Researcher: The target is a DUF503 domain-containing protein from Thermanaerovibrio: MTARGWIGYLKVDLLSSSFQTLKDRRSWIRSTLDQARGKFNVSVGDLSPDGAVTRVTLCFALAGSSSSDVEGRLGSLRSLVSRMAEDHGLEVLDFWEEVLCDDDI

The starting antibody Fv, numbered sequentially along each chain, is: VH: EVQLEQSGAELMKPGASVKISCKATGYTLSKYFIEWIKQRPGHSLEWIGEIFPKYNYIYYNEKVKGKVTFTADASSNTAYMQLSSLTSEDSAVYYCARMTGLDDYWGQGTTLTVSS VL: DIELTQSPATLSVTPGDSVSLSCRASQSVSFNLHWYQQKSHESPRLLIKYASTLQSGIPSRFSGSGSGTDFTLSINSVETEDFGVYFCQQHLYYPSTFGGGTKLDIK

In silico complex, binder last:
């Protein structure tokens, strides 16, 4: 086996002090996920709980040709999400990430 | 094929303003970040900032706040950087670039000369 | 701001030599370190992304290594077309920053 594929996963929990409505939450989520896709070419998911205006949970997945590519893109993704949160009055509660290669699947 | 084509060289006087354009072909400009980079003669590259046009989300390097303004026009698929109150320190080549996790595209550069 | 310090500032070599260029960050940037080549009167050209990933279309004589604060660009058997200036860049932290460059001259 001469080539390995790598997979990265990032999940983030956030708490908003600024959202007044679920529409506010949805708008922020859409903008954040669109920017992540446009900058890092990642797959995205909205895992936010129903009806909880102040709570946001997002996930991201990506594939790469090396661990450094995947770890680097995950790092930059965390940085973007943190900036989007700070700019809009959200606090990052937790980041959870996993990097796996073909052998771990 | 993705290309970024910048406007031509500018010769300007101190105190004036200039607007540099960056036209994208081969993709939809508003869906990606556009980076702006400055390079003075004999110096390294300096990151000016970035814009995500779809949401007009902009980050300026603190060193250039008040000096530069980013805009974009979706109908012409073109990004712009305006520099104001020009001084000799603004003489440089300016690049626009699209930097993604997979591919990297640079404009050809726009030379700005500010002389009294 | 993250300061990237490149060394040496200038490196003179004979074609066929193997060389290593250094980039040191003032704090950890994990793997978010990219290498560019710039020839006279041209735009920068991405060589290596995320410390070690070779960009499509770049000759395999180029390679990158490192993580955290210490990074190396290696050129195995330098060719005459390789001379120019090499820059490192980090874009993990805002603002993105570039190193001062290493000029690769043909001896």
């Amino acid at each position: 086996m001469t080539a390995r594929g790598w997979i990265g996963y990032l999940k983030v929990d956030l708490l908003s002090s600024s959202f007044q409505t679920l529409k506010d939450r949805r708008s922020w989520i859409r903008s954040t996920l669109d920017q992540a896709r446009g900058k890092f070419n990642v797959s995205v998911g909205d895992l936010s709980p129903d009806g909880a205006v102040t709570r946001v949970t997002l996930c991201f997945a990506l594939a790469g040709s090396s661990s450094s590519d995947v770890e680097g893109r995950l790092g930059s993704l965390r940085s973007l999400v943190s900036r989007m949160a700070e700019d809009h009055g959200l606090e990052v509660l937790d980041f959870w990430e996993e990097v796996l290669c073909d052998d771990d699947i | 094929e993705v290309q970024l084509e910048q406007s031509g060289a500018e010769l300007m006087k101190p105190g004036a303003s200039v607007k540099i354009s960056c036209k994208a072909t081969g993709y939809t400009l508003s869906k990606y970040f556009i980076e702006w980079i400055k390079q003075r003669p004999g110096h390294s590259l300096e990151w000016i900032g970035e814009i995500f046009p779809k949401y007009n989300y902009i980050y300026y390097n603190e060193k250039v706040k008040g000096k530069v303004t980013f805009t974009a026009d979706a109908s012409s698929n073109t990004a712009y950087m305006q520099l104001s109150s020009l001084t000799s320190e603004d003489s440089a080549v300016y690049y626009c670039a699209r930097m993604t996790g997979l591919d990297d595209y640079w404009g050809q550069g726009t030379t700005l000369t500010v002389s009294s | 701001d993250i300061e990237l310090t490149q060394s040496p500032a200038t490196l003179s070599v004979t074609p066929g030599d193997s060389v290593s260029l250094s980039c040191r960050a003032s704090q950890s940037v994990s793997f978010n370190l990219h290498w560019y080549q710039q020839k006279s009167h041209e735009s920068p050209r991405l060589l290596i992304k995320y410390a070690s990933t070779l960009q499509s279309g770049i000759p395999s004589r180029f390679s990158g290594s490192g993580s955290g604060t210490d990074f190396t660009l290696s050129i195995n058997s330098v060719e005459t077309e390789d001379f120019g200036v090499y820059f490192c860049q980090q874009h993990l932290y805002y603002p993105s920053t570039f190193g001062g460059g290493t000029k690769l001259d043909i001896k």

Modeller: Every structure here, and every gain, loss or lack of change in binding, is a computed estimate rather than a measurement.

Researcher: Heavy-chain Y59, in CDR-H2, rests against target R83. Is the predicted effect of Y59→Q on affinity enhancing, neutral or detrimental?

Modeller: Neutral. Glutamine still lies against R83, so an aromatic ring seems unnecessary for that contact. Elsewhere, a backbone hydrogen bond between light-chain L92 and target S79 is lost. The starting design remains the template, the best design so far, on which each mutant is built.

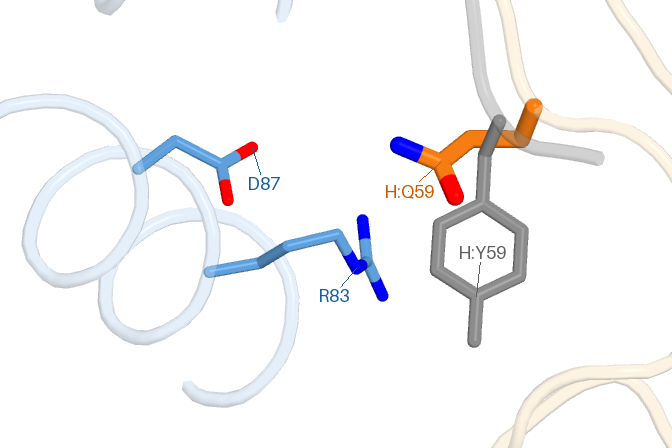
Heavy-chain Y59→Q beside target R83 and D87, with the old side chain gray, the new one orange and target residues blue. Only one of the repeated predictions is pictured each time, with dashes for its possible hydrogen bonds; the text follows the consensus of the predictions, so the two can differ.

Researcher: Consider heavy-chain L102→A in CDR-H3, where leucine contacts target loop residue N41. Does it raise, lower or preserve binding?

Modeller: It is predicted to preserve it. Alanine only grazes N41, which suggests that leucine's hydrophobic bulk adds little against this polar residue. The template keeps leucine.

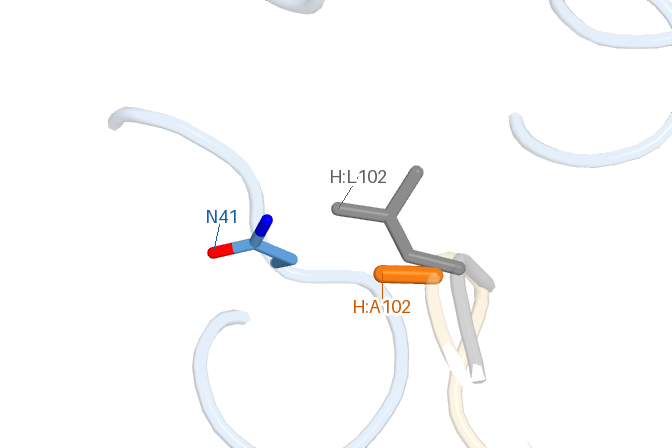
Heavy-chain L102→A with target N41.

Researcher: Heavy-chain Y55, in CDR-H2, lies against target S31 and D34 and hydrogen-bonds to D34. Is the binder improved by Y55→R?

Modeller: It appears not; predicted binding worsens sharply. Arginine contacts target R30, S31 and D34 and forms a salt bridge with D34. However, heavy-chain E50 loses its salt bridge to target R83, and heavy-chain Y57 its hydrogen bond to target D87. The new charge pair probably cannot repay those losses, and nearby R30 may repel the arginine.

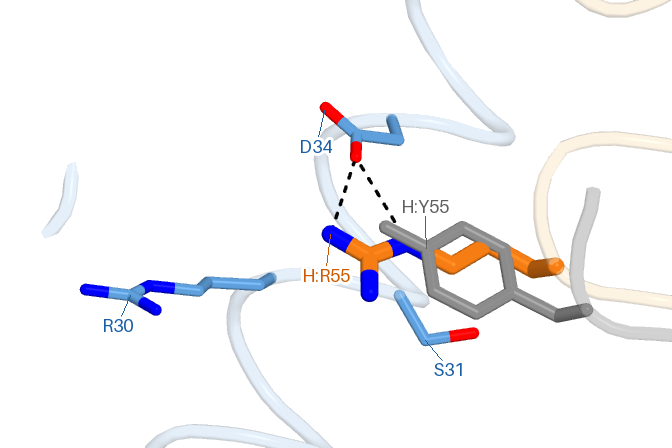
Heavy-chain Y55→R with target R30, S31 and D34.

Researcher: Light-chain T53, in CDR-L2, hydrogen-bonds to target loop residue S66. How would you classify T53→L: enhancing, neutral or detrimental?

Modeller: Neutral, by prediction. Leucine has no hydroxyl for S66 and leans on target D69 instead, while heavy-chain Y57 loses its hydrogen bond to target R83. The new packing may offset the losses in this template, which stays unchanged.

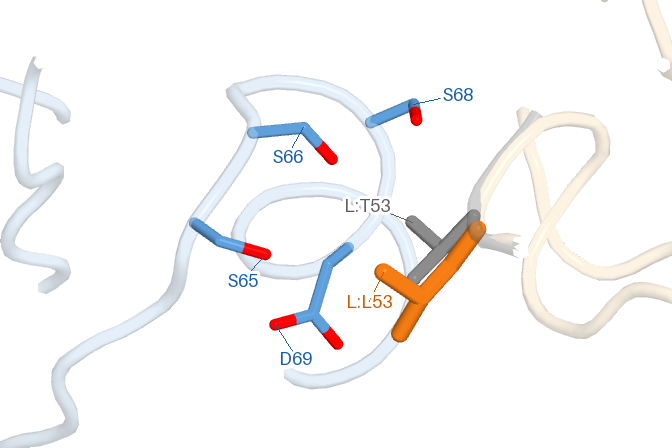
Light-chain T53→L with target S65, S66, S68 and D69.

Researcher: Next door, light-chain S52 hydrogen-bonds to target S68. Does S52→T raise, lower or preserve binding?

Modeller: It preserves modelled binding. Threonine retains a hydroxyl and the bond to S68, and its extra methyl group apparently adds nothing useful. Serine stays in the template.

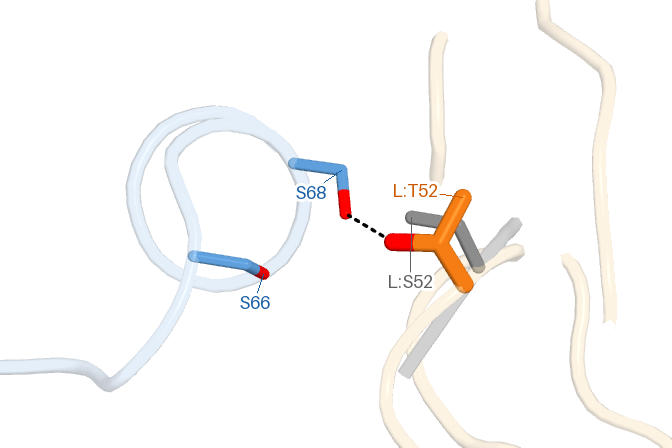
Light-chain S52→T with target S66 and S68.

Researcher: The backbone of heavy-chain G101, in CDR-H3, hydrogen-bonds to the backbone of target K39. Does G101→M improve the binder?

Modeller: It appears not; computed binding weakens. Methionine reaches target F40 and R73, but the backbone bond disappears. Glycine may permit a close approach or a loop shape that a long side chain prevents.

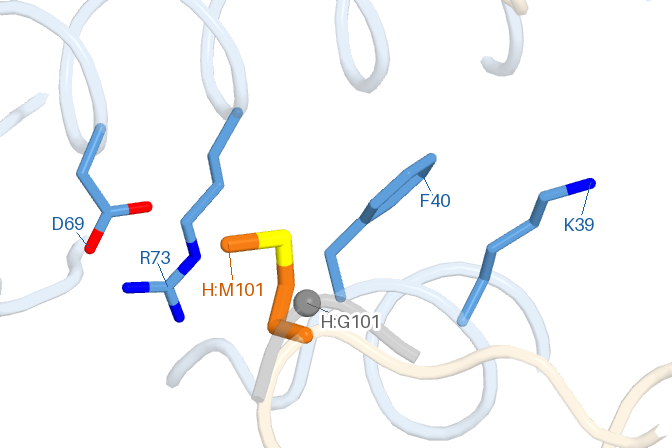
Heavy-chain G101→M with target K39, F40, D69 and R73.

Researcher: Light-chain H91, in CDR-L3, makes only glancing contact with target K39 and S76. Is H91→Q enhancing, neutral or detrimental for affinity?

Modeller: Enhancing, in the prediction. Q91 gains a hydrogen bond to target S76 that involves the backbone. Replacing a rigid ring with a flexible polar side chain may let the loop settle better against the helix. This mutant becomes the template.

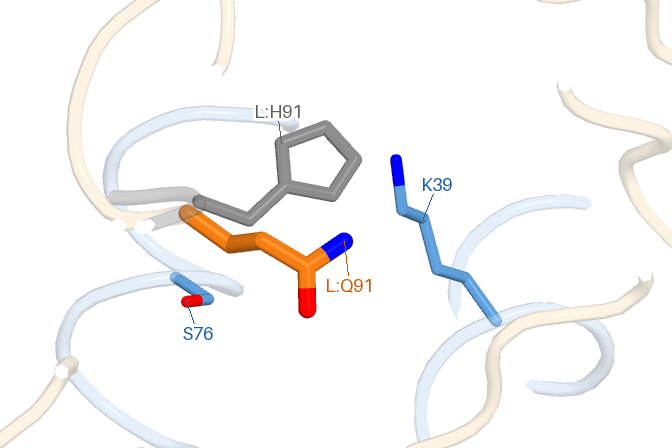
Light-chain H91→Q with target K39 and S76.

Researcher: On that template, consider light-chain T53→I, replacing the threonine that hydrogen-bonds to target S66. Does binding rise, fall or hold?

Modeller: It is predicted to fall steeply. Isoleucine contacts target D69 and gives up the S66 bond. A hydrophobic group beside a carboxylate may be a poor trade, but leucine makes the same trade harmlessly in the starting design, so these contacts alone do not explain the drop.

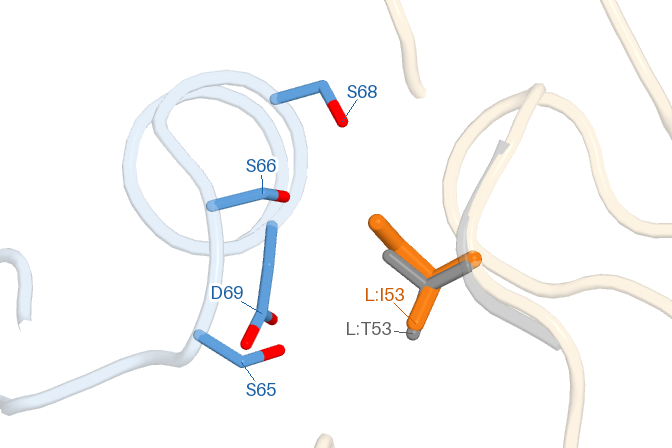
Light-chain T53→I with target S65, S66, S68 and D69.

Researcher: Back in CDR-H2, heavy-chain Y59 still rests on target R83. Is the binder improved by Y59→A?

Modeller: Apparently not; expected binding worsens. Alanine scarcely reaches R83, and light-chain Y94 loses contact with target S79. Since glutamine is tolerated in the starting design, this position probably needs enough length to lie along the arginine.

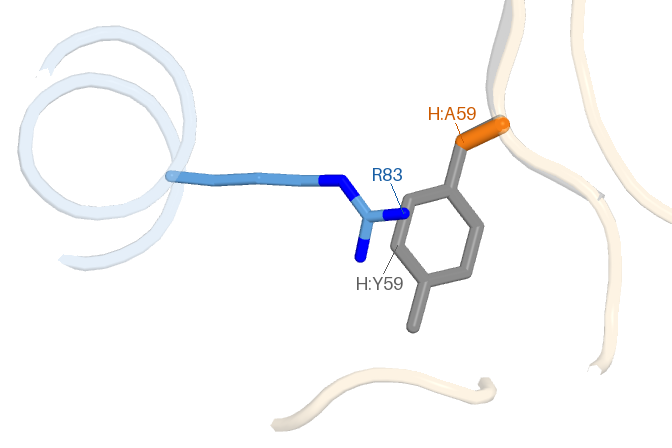
Heavy-chain Y59→A with target R83.

Researcher: Light-chain F31, in CDR-L1, sits against target S68 and E71. Classify F31→K: enhancing, neutral or detrimental?

Modeller: Strongly detrimental to predicted affinity. Lysine keeps the S68 contact but loses E71, forming no salt bridge despite the opposite charges. Light-chain Q91 also loses its bond to target S76, and light-chain Y94 its contact with target S79. The flat ring may help seat the light chain in a way that flexible lysine cannot.

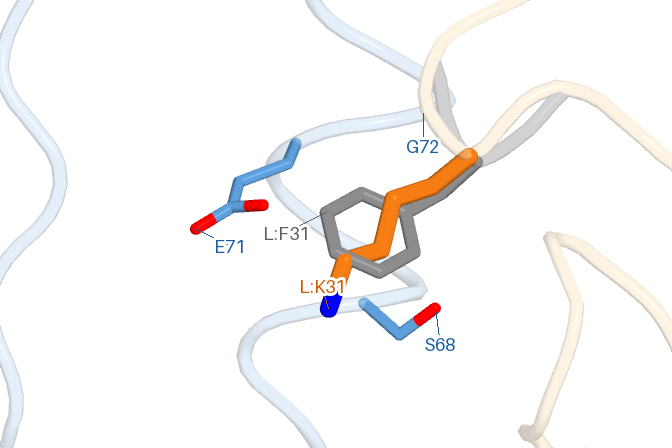
Light-chain F31→K with target S68, E71 and G72.

Researcher: Consider light-chain T53→L again, now with light-chain Q91 present and threonine still bonded to target S66. Does it raise, lower or preserve binding?

Modeller: It lowers predicted binding greatly. Leucine again trades S66 for target D69. Heavy-chain G101 gains a backbone bond to target K39, which the current template lacks, while light-chain Y94 loses target S79. The mutation is neutral alongside H91, so its cost seems to depend on the surrounding sequence, though the contacts do not show clearly why.

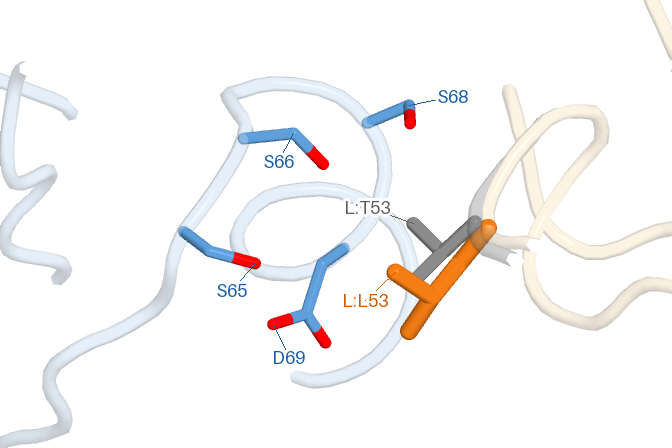
Light-chain T53→L near target S65, S66, S68 and D69.

Researcher: Heavy-chain F52, in CDR-H2, presses against target helix residues D34 and Q35. Is the binder improved by F52→N?

Modeller: It appears so; modelled binding strengthens. Asparagine keeps only the Q35 contact, but its heavy-chain neighbours gain: F33 reaches target L80, Y55 target Q35, and Y57 packs against target D87. A smaller polar residue probably suits this polar patch and lets the surrounding rings close in. The template now carries heavy-chain N52 and light-chain Q91.

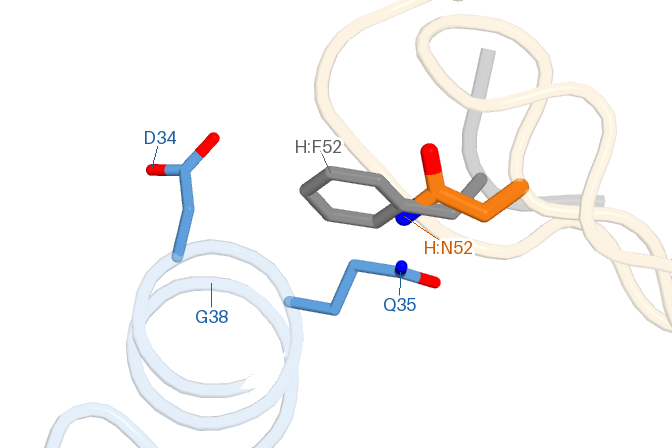
Heavy-chain F52→N with target D34, Q35 and G38.

Researcher: Light-chain Y94, in CDR-L3, now lies across target S79, L80 and R83. Is Y94→R enhancing, neutral or detrimental?

Modeller: Severely detrimental, as computed. The mutant cannot be placed reliably on the target, so its contacts are unknown. Plausibly, arginine sacrifices the ring's broad packing surface and brings positive charge too near R83.

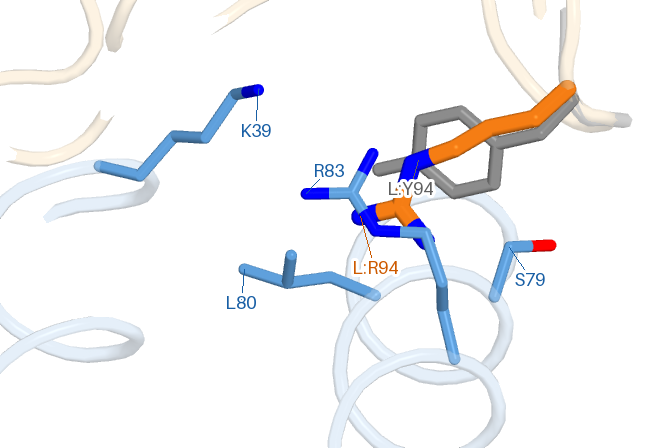
Light-chain Y94→R, with the mutant overlaid on the template's pose, beside target K39, S79, L80 and R83.

Researcher: Consider heavy-chain Y59→W, replacing the tyrosine against target R83. Does it raise, lower or preserve binding?

Modeller: It lowers expected binding by a wide margin. Tryptophan still touches R83, but heavy-chain F33 and light-chain Y94 both lose target L80. The larger ring may prop the neighbouring interface apart.

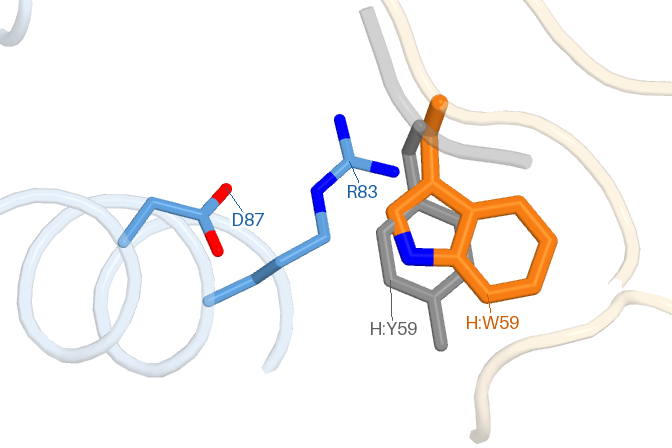
Heavy-chain Y59→W with target R83 and D87.

Researcher: Heavy-chain Y55 now covers target S31, D34 and Q35, keeping its hydrogen bond to D34. Does Y55→N improve the binder?

Modeller: It appears not; predicted binding is much weaker. Asparagine hardly reaches those residues, and the hydrogen bond is gone. In the heavy chain, Y32 shifts from target G38 to N41, F33 exchanges target L80 for G38, and E50 loses its salt bridge to target R83. Together with the arginine result, this suggests that tyrosine's ring and hydroxyl help hold the binder in position.

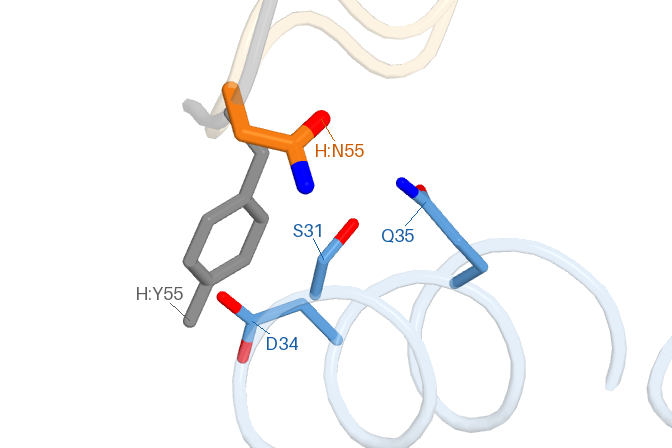
Heavy-chain Y55→N, with the old binder overlaid on the new pose, beside target S31, D34 and Q35.

Researcher: With heavy-chain Y59 still against target R83, how would you classify Y59→K: enhancing, neutral or detrimental?

Modeller: Detrimental to modelled affinity. Lysine keeps the R83 contact and adds a salt bridge to target D87, while light-chain Y94 loses target L80. Length is apparently not sufficient: a positive charge beside R83 may cost more than the bridge returns.

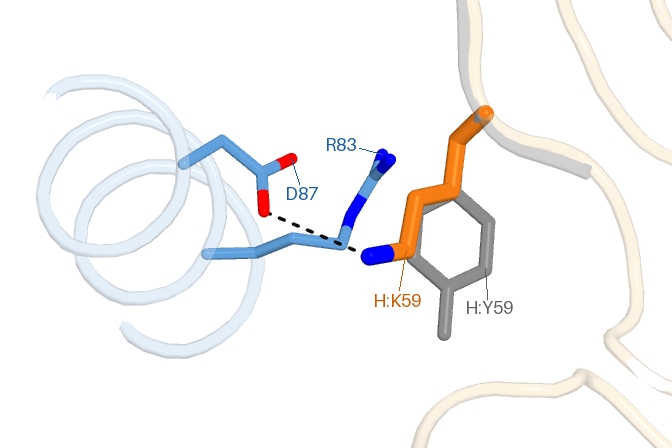
Heavy-chain Y59→K with target R83 and D87.

Researcher: Consider heavy-chain F33→M in CDR-H1, where the ring nestles against target Q35, K39 and L80. Does binding rise, fall or hold?

Modeller: It is predicted to fall sharply. No dependable binding arrangement emerges, so new contacts cannot explain the result. Methionine is also hydrophobic, but it may lack the flat, rigid shape needed to span these residues. The template stands.

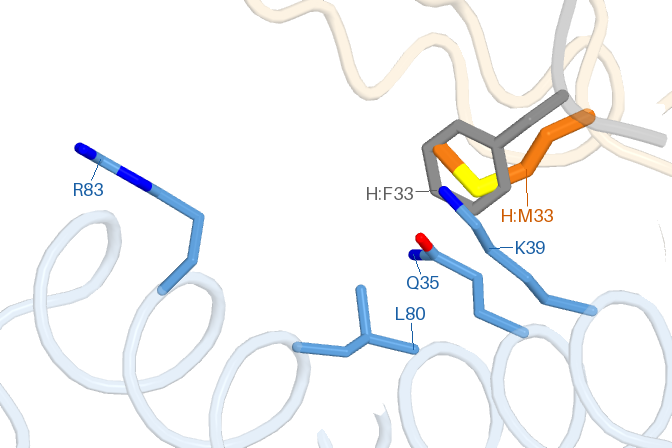
Heavy-chain F33→M with target Q35, K39, L80 and R83.

Researcher: Which design is best overall?

Modeller: The one carrying light-chain H91→Q and heavy-chain F52→N. It is predicted to bind far better than the starting design, and its interface is modelled with confidence. Its sequence is: VH: EVQLEQSGAELMKPGASVKISCKATGYTLSKYFIEWIKQRPGHSLEWIGEINPKYNYIYYNEKVKGKVTFTADASSNTAYMQLSSLTSEDSAVYYCARMTGLDDYWGQGTTLTVSS VL: DIELTQSPATLSVTPGDSVSLSCRASQSVSFNLHWYQQKSHESPRLLIKYASTLQSGIPSRFSGSGSGTDFTLSINSVETEDFGVYFCQQQLYYPSTFGGGTKLDIK

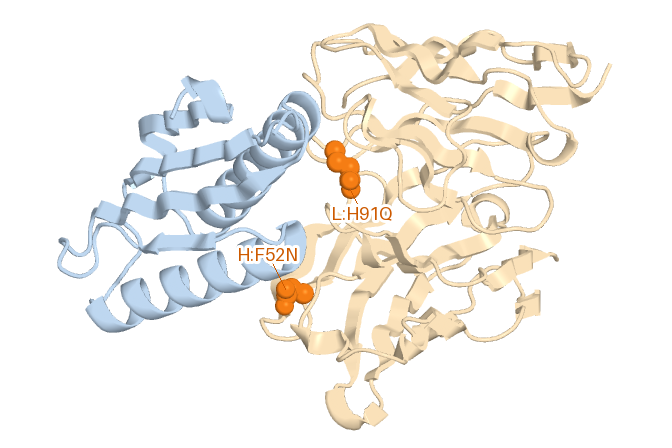
The whole final complex, with the target pale blue, the binder pale orange and side chains that differ from the start as orange spheres.

Researcher: What does this target want from a binder?

Modeller: The predictions favor aromatic side chains spread across its helices. In the heavy chain, F33 meets target Q35, K39 and L80, and Y55 meets target S31, D34 and Q35. In the light chain, F31 meets target S68 and E71, and Y94 meets target S79, L80 and R83. Every replacement tried at these positions is heavily penalized.

Around them, heavy-chain E35 and E50 pair with target K39, E50 also with target R83, and heavy-chain K54 with target D34, while heavy-chain Y57 hydrogen-bonds to target R83 and D87. No mutant tests these binder residues directly.

Rings are not preferred everywhere. The predictions favor asparagine at heavy-chain 52, beside target Q35, and glutamine at light-chain 91, beside target S76. At heavy-chain 59 they favor an uncharged side chain that reaches target R83 without tryptophan's bulk. They also favor keeping glycine at heavy-chain 101 and, once light-chain Q91 is present, threonine at light-chain 53, although neither retains its original hydrogen bond in the final model. Heavy-chain 102 tolerates alanine and light-chain 52 threonine, at least in the starting design.

They argue against swapping interface rings for positive charges, even where a salt bridge forms, and against assuming that a mutation neutral in one template stays neutral in the next.